Reading a nanobody interface on a barstar-like protein

The target is a Streptomyces protein containing a barstar (barnase inhibitor) domain, and the sequence here may be just one domain of it. The site combines a helical surface with neighboring loops, offering both charged and hydrophobic side chains.

Target sequence: MTGTTYVVRLDGREMGDTDAVFLQFYDRLKLPDYFGWNWNALFDCLRDLHWLPAEHYVLVIEAADEILPGDPAGQRLLFGTLVRAGRRWSRTRRSDGIDLSRLVIVMTCAAASVPDLRQHLRACWDAEGDG

Starting nanobody: QVQLQESGGGLVQAGGSLRLSCATSTHIRDILRVAWFRQAPGKEREFVAVLKVRMGTTDYANSVKNRFTISRDNAKNTVYLQMNSLKPEDTAVYYCAAVSRAGSAYSSGSYDNWGQGTQVTVSS

Folding the sequences together gives this model.
């Protein structure tokens, strides 16, 4: 495997409301000035990333069980956006010929929260369906 | 780091209107949120309204919906709270608050910059 890898960390404890979520992505992924601060704009940026040239992108979202507390609709929008972006990148061929997605999203959480987070992500995956 | 100064409070009769101003020391576009809270004697500070600056959206406490409007004037670096159809229970000290990064938009504990407050008294 060759090429550069861009690793970025986001903190779910700092994602207490939707604008704070967008701020985390804006700061940590250096989103361009045309970012529109809405979910569709986030998707457009996540599927592009041309301003961060790399062969691979690893997005680590820590404390994912603490994202948007009390806001299940916002959680579905965020996770759906991440799923859509991940599916878009899974269709992209790497220059080294390896058939592995250039964007990988890693979520961490408390061990007790893993079953609930996993179920939530599966529901979002099923709801987004084929992209 | 951002300094906030409220103005526009005063005495008004029930059914009347007031407009509060919150002058900010920085450009509003550099602030994540500006919010209004209020505190009546013997009560906890409560959320009134929030402007999520970058998203361009607003939200309100149920007790003030359709009577209060939060807005901004970027050229003057000022956020406003227009208060209409005022009731005696709106009597409180009104505080402007701001944050550059935060947790919940509705909790006073999520704000790290506060003005000194302006008194609003609504007589019956």
């Amino acid at each position: 495997m060759t090429g550069t890898t861009y690793v970025v960390r986001l903190d779910g404890r700092e994602m207490g409301d939707t604008d704070a979520v967008f701020l985390q992505f804006y700061d940590r992924l250096k989103l361009p000035d045309y970012f529109g601060w809405n979910w569709n704009a986030l998707f457009d940026c996540l599927r592009d990333l041309h301003w961060l040239p790399a062969e691979h992108y690893v997005l680590v979202i820590e404390a994912a069980d603490e994202i948007l507390p009390g806001d299940p609709a916002g959680q579905r929008l965020l996770f759906g956006t991440l799923v859509r972006a991940g599916r878009r990148w899974s269709r992209t061929r790497r220059s080294d010929g390896i058939d592995l997605s250039r964007l990988v999203i890693v979520m961490t959480c408390a061990a007790a929260s893993v079953p609930d987070l996993r179920q939530h992500l599966r529901a979002c995956w099923d709801a987004e369906g084929d992209g | 780091q951002v300094q906030l100064q409220e103005s526009g409070g005063g005495l008004v009769q029930a059914g009347g209107s007031l407009r509060l101003s919150c002058a900010t020391s920085t450009h509003i576009r550099d602030i994540l949120r500006v919010a209004w809270f209020r505190q009546a004697p013997g009560k906890e500070r409560e959320f009134v309204a929030v402007l999520k600056v970058r998203m361009g959206t607003t939200d309100y406490a149920n007790s003030v919906k359709n009577r209060f409007t939060i807005s901004r004037d970027n050229a003057k670096n000022t956020v406003y709270l227009q208060m209409n159809s005022l009731k005696p229970e709106d009597t409180a000290v009104y505080y402007c608050a701001a944050v550059s990064r935060a947790g919940s938009a509705y909790s006073s504990g999520s704000y790290d910059n506060w003005g000194q407050g302006t008194q609003v008294t609504v007589s019956s």

Residues are numbered sequentially along each chain, not by an antibody scheme. All structures and outcomes here are computed, and no affinity has been measured. Each trial makes substitutions in the working design, the best binder so far, initially the starting nanobody.

Q: What happens with lysine in place of Leu32 (CDR1) and leucine in place of Ser104 (CDR3)?

A: Predicted binding is much weaker. Leu32 rests against the target's Asp19 and Leu23, while Ser104 only grazes the site. The variant has no reliable pose, perhaps because a charge suits Leu23 poorly. The working design stays.

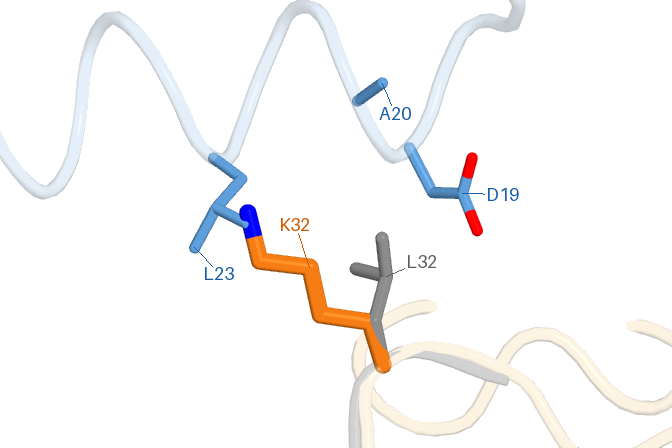
Lysine in place of Leu32 near target Asp19, Ala20 and Leu23, overlaid on the earlier pose, with the old side chain gray, the new orange and target residues blue. Each close-up shows one of several predicted models, with close polar atoms joined by dashes; a bond that most other predictions lack is treated as absent in the text.

Q: What about tryptophan in place of Met55 (CDR2) and tyrosine in place of Ala105 (CDR3)?

A: The pair is predicted to destabilize the complex greatly and is dropped. Met55 lies against the target's Thr18, Asp19 and Phe22, and Ala105's backbone hydrogen-bonds to Asp17. Either bulky ring might crowd these contacts, but no dependable pose emerges to show which.

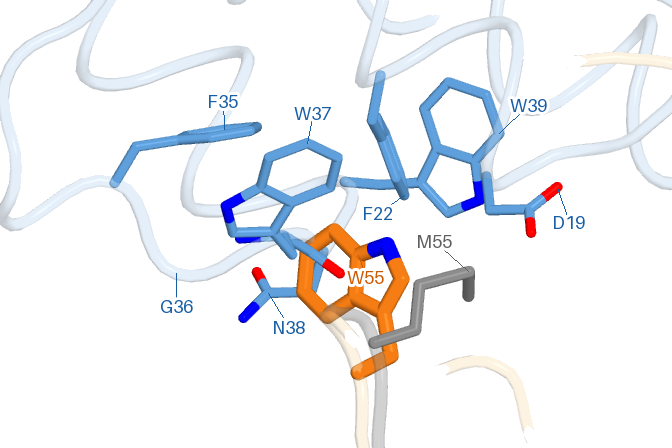
Tryptophan in place of Met55, overlaid on the earlier pose near target Asp19, Phe22 and Trp37.

Q: How does the binder fare with arginine in place of Leu32 and isoleucine in place of Ser104?

A: Computed binding goes down sharply, so neither is kept. The binder cannot be placed with confidence. Arginine could in principle pair with the target's Asp19, but leucine's nonpolar contact with Leu23 may matter more.

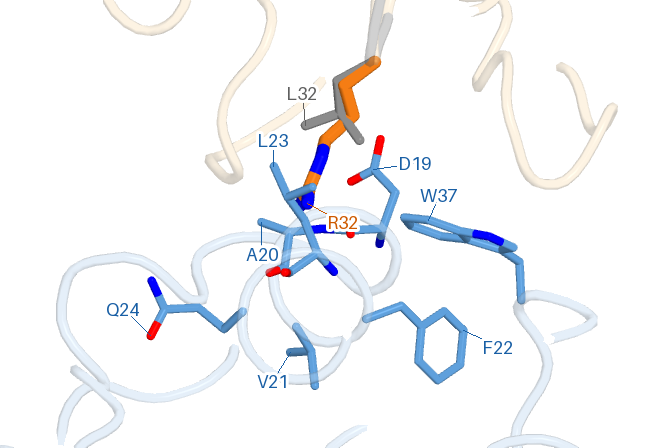
Arginine in place of Leu32, overlaid on the earlier pose near target Asp19, Leu23 and Trp37.

Q: What follows from tyrosine in place of Lys52 (CDR2) and serine in place of Ala102 (CDR3)?

A: The variant comes out far behind in the prediction and is discarded, its pose uncertain. Lys52 forms a salt bridge with the target's Asp17 and leans on Asp19, whereas Ala102 hardly reaches the target. Losing a positive charge beside two acids is the likelier cause.

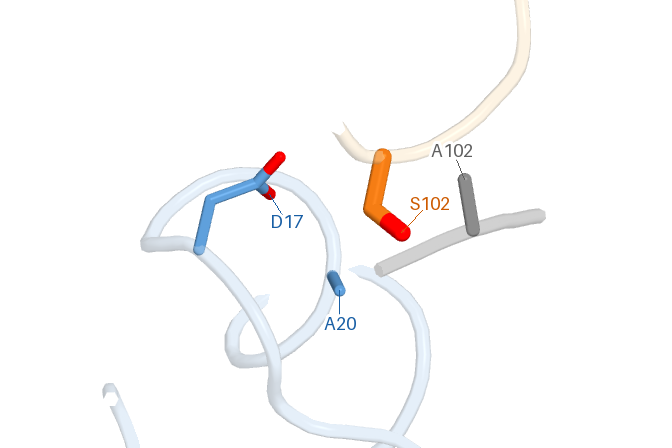
Serine in place of Ala102, with target Asp17 and Ala20.

Q: What is the effect of leucine in place of Arg101 and threonine in place of Ser104, both in CDR3?

A: Predicted binding is stronger, and this becomes the working design. Arg101 has no steady partner, but Leu101 meets the target's Trp37, a natural match for a nonpolar side chain. Thr104 makes no lasting contact.

The binder also shifts. Its Leu32 reaches Trp37, Ser108 settles against the target's Gly16, and Arg33, already paired with Asp19, adds a salt bridge to Asp17. Lys52 and Ala105 lose their bonds to Asp17. The gain may reflect this whole rearrangement.

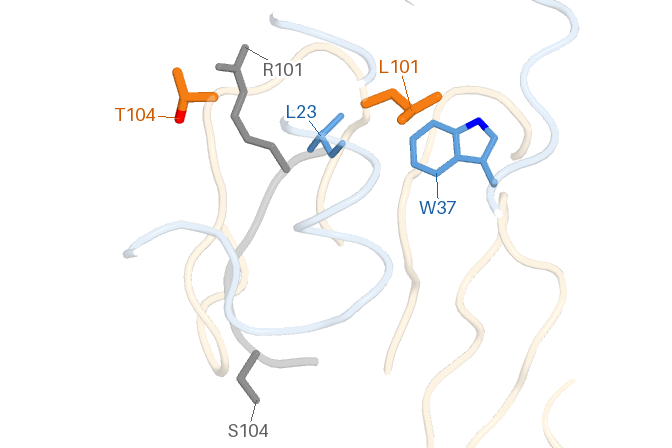
Leucine in place of Arg101 and threonine in place of Ser104, with target Leu23 and Trp37 and the old binder overlaid on the new pose.

Q: What happens with lysine in place of Arg33 (CDR1) and asparagine in place of Ser108 (CDR3)?

A: Computed binding goes down steeply, and the working design stands. Arg33 bridges the target's Asp17 and Asp19, and Ser108 touches Gly16. The variant lacks a credible pose. Lysine keeps the charge, but may not span both acids as arginine's broad guanidinium group does.

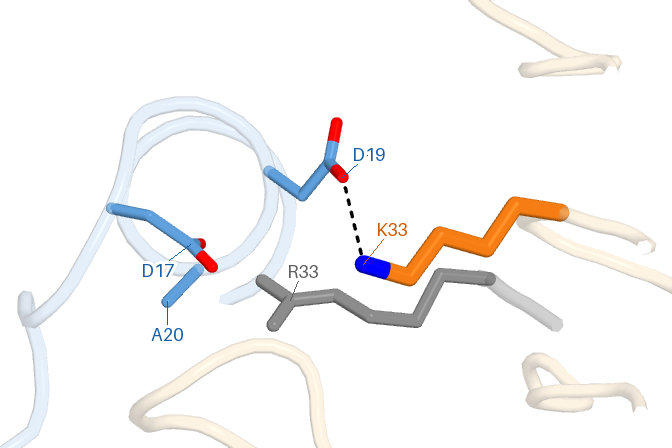
Lysine in place of Arg33, with target Asp17, Asp19 and Ala20.

Q: How about isoleucine in place of Leu32 and methionine in place of Arg33?

A: These substitutions are predicted to destabilize the complex severely and are set aside. No trustworthy pose remains. Methionine cannot form Arg33's salt bridges, and isoleucine, branching nearer the backbone, may fit the target's Leu23 and Trp37 less well.

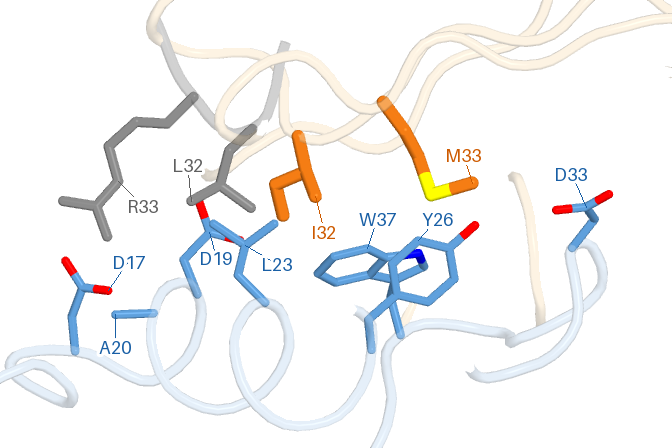
Isoleucine in place of Leu32 and methionine in place of Arg33, with target Asp17, Asp19, Leu23 and Trp37.

Q: What comes of phenylalanine in place of Ile31 (CDR1) and threonine in place of Ser100 (CDR3)?

A: Predicted binding is essentially unchanged, so the working design is retained. Neither position touches the target steadily before or after, which probably explains the tolerance.

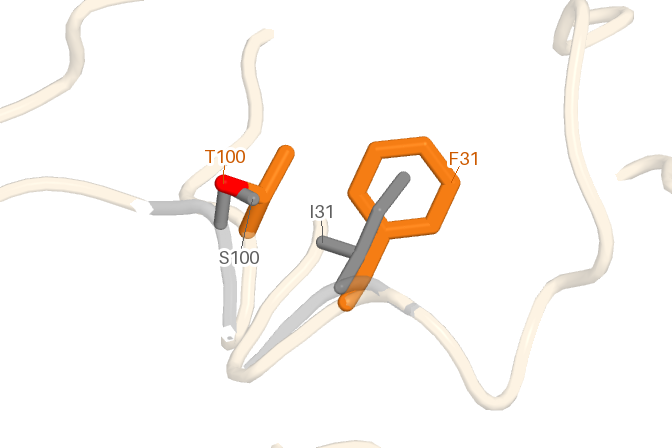
Phenylalanine in place of Ile31 and threonine in place of Ser100, with no target residue close enough to draw.

Q: How does the design respond to valine in place of Lys52 and leucine in place of Met55?

A: It comes out far behind in the prediction, without a convincing pose, and the pair is dropped. Lys52 now only leans on the target's Asp19, though its charge may still help. Branched leucine may not reproduce flexible methionine's fit against Thr18, Asp19 and Phe22. Either loss could be responsible.

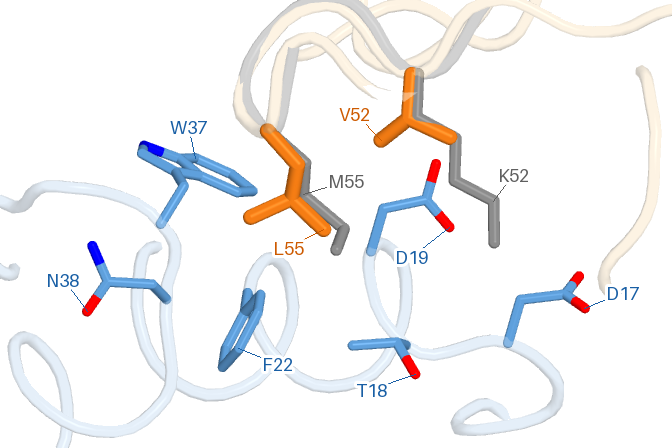
Valine in place of Lys52 and leucine in place of Met55, overlaid on the earlier pose near target Thr18, Asp19 and Phe22.

Q: What happens with leucine in place of Thr104 and leucine in place of Tyr106, both in CDR3?

A: Computed binding holds about level, and neither is adopted. Position 104 stays free of steady contacts. Tyr106 only brushes the site here, and leucine still grazes the target's Glu14, while the binder's Gly109 gains a backbone hydrogen bond to Asp17. Tolerance of Leu104 suggests that Lys32 caused the first trial's loss, though the pose has since moved.

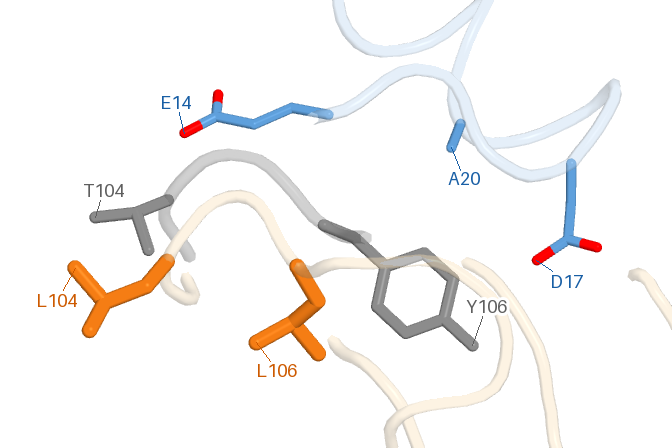
Leucine in place of both Thr104 and Tyr106, with target Glu14, Asp17 and Ala20.

Q: What about valine in place of Leu32 and aspartate in place of Ser107 (CDR3)?

A: Predicted binding is far weaker, and the working design stays. Shorter valine keeps the target's Leu23 but loses Asp19 and Trp37. The pose shifts, and the binder's Ser108 leaves Gly16. Asp107 loses serine's faint touch on the target's Arg13 and adds negative charge near an acidic site, so both substitutions may contribute.

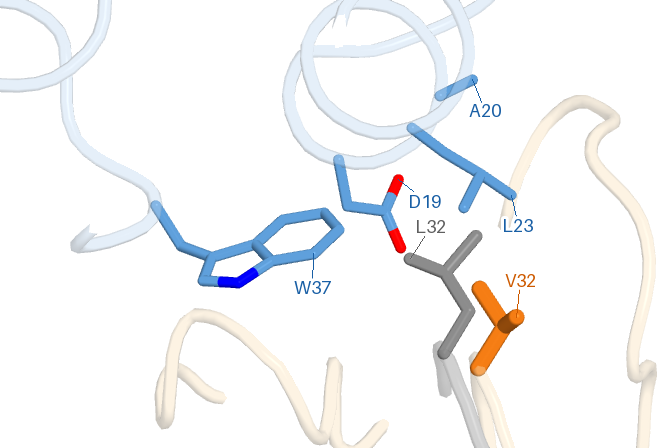
Valine in place of Leu32, with target Asp19, Ala20, Leu23 and Trp37.

Q: What is the result of serine in place of Ala105 and lysine in place of Ser108?

A: The pair is predicted to stabilize the complex and enters the working design. Lys108 keeps serine's contact with the target's Gly16, extends to Pro69 and forms a salt bridge with Asp17. The binder's Tyr106 gains a backbone-to-backbone hydrogen bond with Gly16. Position 105 has no steady contact either way, so lysine's reach and charge are the likelier explanation.

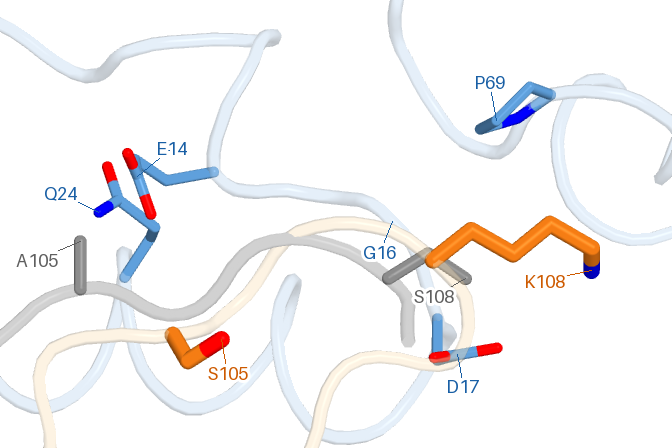
Serine in place of Ala105 and lysine in place of Ser108, with target Gly16, Asp17 and Pro69.

Q: What follows from glutamate in place of Arg54 (CDR2) and alanine in place of Leu101?

A: Computed binding goes down heavily, and both are rejected. Arg54 lies against the target's Trp37, and Leu101 by now rests on Leu23. The variant has no reliable pose. Glutamate probably suits the indole ring and nearby acids poorly, while alanine may be too small to cover Leu23.

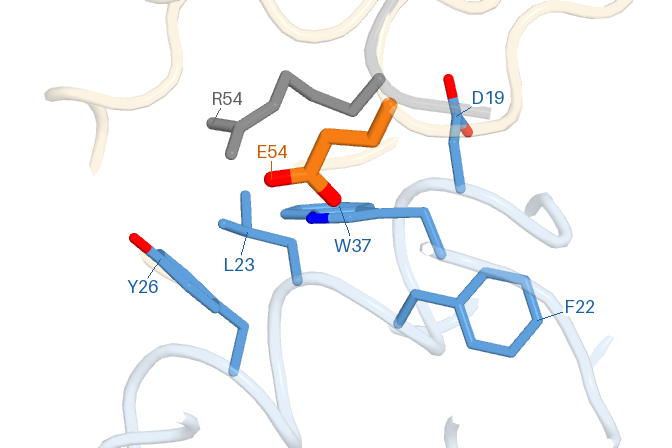
Glutamate in place of Arg54, overlaid on the earlier pose near target Asp19, Leu23 and Trp37.

Q: How does the binder fare with phenylalanine in place of Leu101 and serine in place of Ala102?

A: It comes out ahead in the prediction and becomes the working design. Where leucine touches only the target's Leu23, phenylalanine reaches Trp37 too, plausibly covering more hydrophobic surface. Position 102 has no steady contact before or after, which also points toward Tyr52 as the problem when Ser102 first appeared.

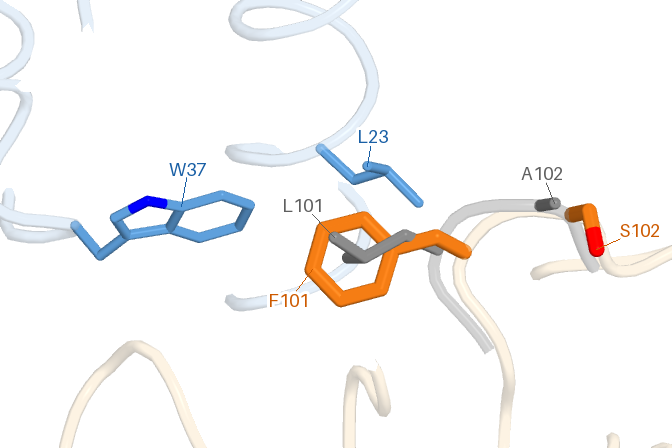
Phenylalanine in place of Leu101 and serine in place of Ala102, with target Leu23 and Trp37.

Q: What happens with serine in place of Tyr106 and glycine in place of Ser107?

A: Predicted binding is much weaker, so neither is carried forward. Tyr106 now lies against the target's Glu14, Ala20 and Leu23, with backbone hydrogen bonds involving Glu14 and Gly16, while Ser107 only skims the surface. Both replacements merely graze Glu14, and the binder's Lys108 loses its salt bridge to Asp17. Position 106, replaceable by leucine earlier, seems to have become an anchor, though glycine may also loosen the loop.

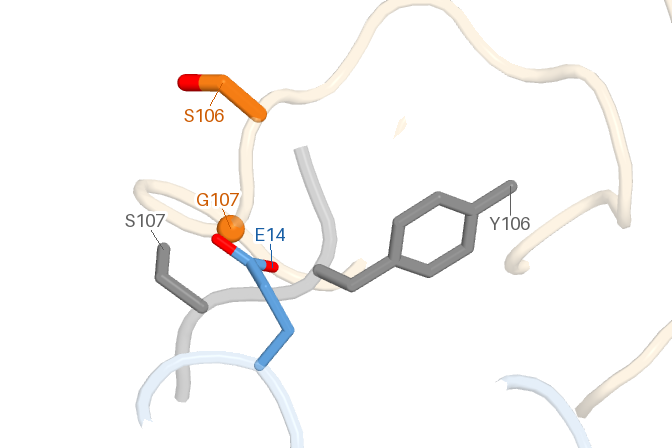
Serine in place of Tyr106 and glycine in place of Ser107, with target Glu14 and the old binder overlaid on the new pose.

The best design overall carries Phe101, Ser102, Thr104, Ser105 and Lys108. It comes out far ahead of the start in the prediction, with a confidently modelled interface.

Its sequence: QVQLQESGGGLVQAGGSLRLSCATSTHIRDILRVAWFRQAPGKEREFVAVLKVRMGTTDYANSVKNRFTISRDNAKNTVYLQMNSLKPEDTAVYYCAAVSFSGTSYSKGSYDNWGQGTQVTVSS

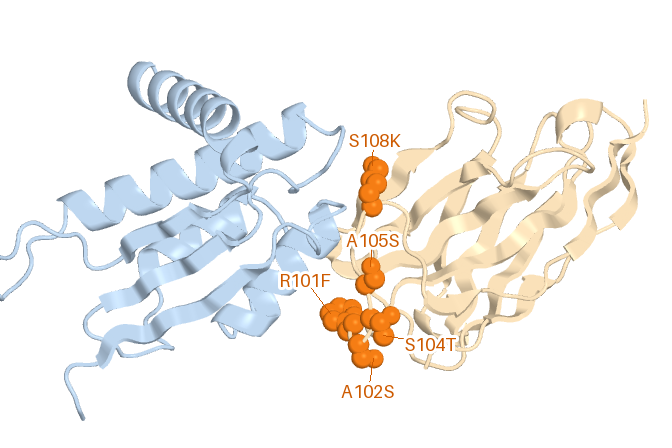
The final complex, with the target pale blue, the binder pale orange and side chains that differ from the start as orange spheres.

The predictions favor positive charge facing the target's acids: arginine at binder position 33 for Asp17 and Asp19, lysine at 108 for Asp17, and lysine at 52 beside Asp19. They also favor covering the target's hydrophobic surface, with leucine at 32 and phenylalanine at 101 on Leu23 and Trp37, methionine at 55 on Phe22 and Trp37, and arginine at 54 along Trp37. Tyrosine at 106 holds CDR3 against Glu14, Gly16, Ala20 and Leu23. Binder positions 31, 100, 102 and 104 appear more forgiving.

Because substitutions come in pairs, individual roles remain inferences. Still, the predictions argue against charging or shortening position 32, shrinking 101 or 106 to alanine or serine, adding acids near the site, and assuming that a conservative swap at 33 or 55 is harmless.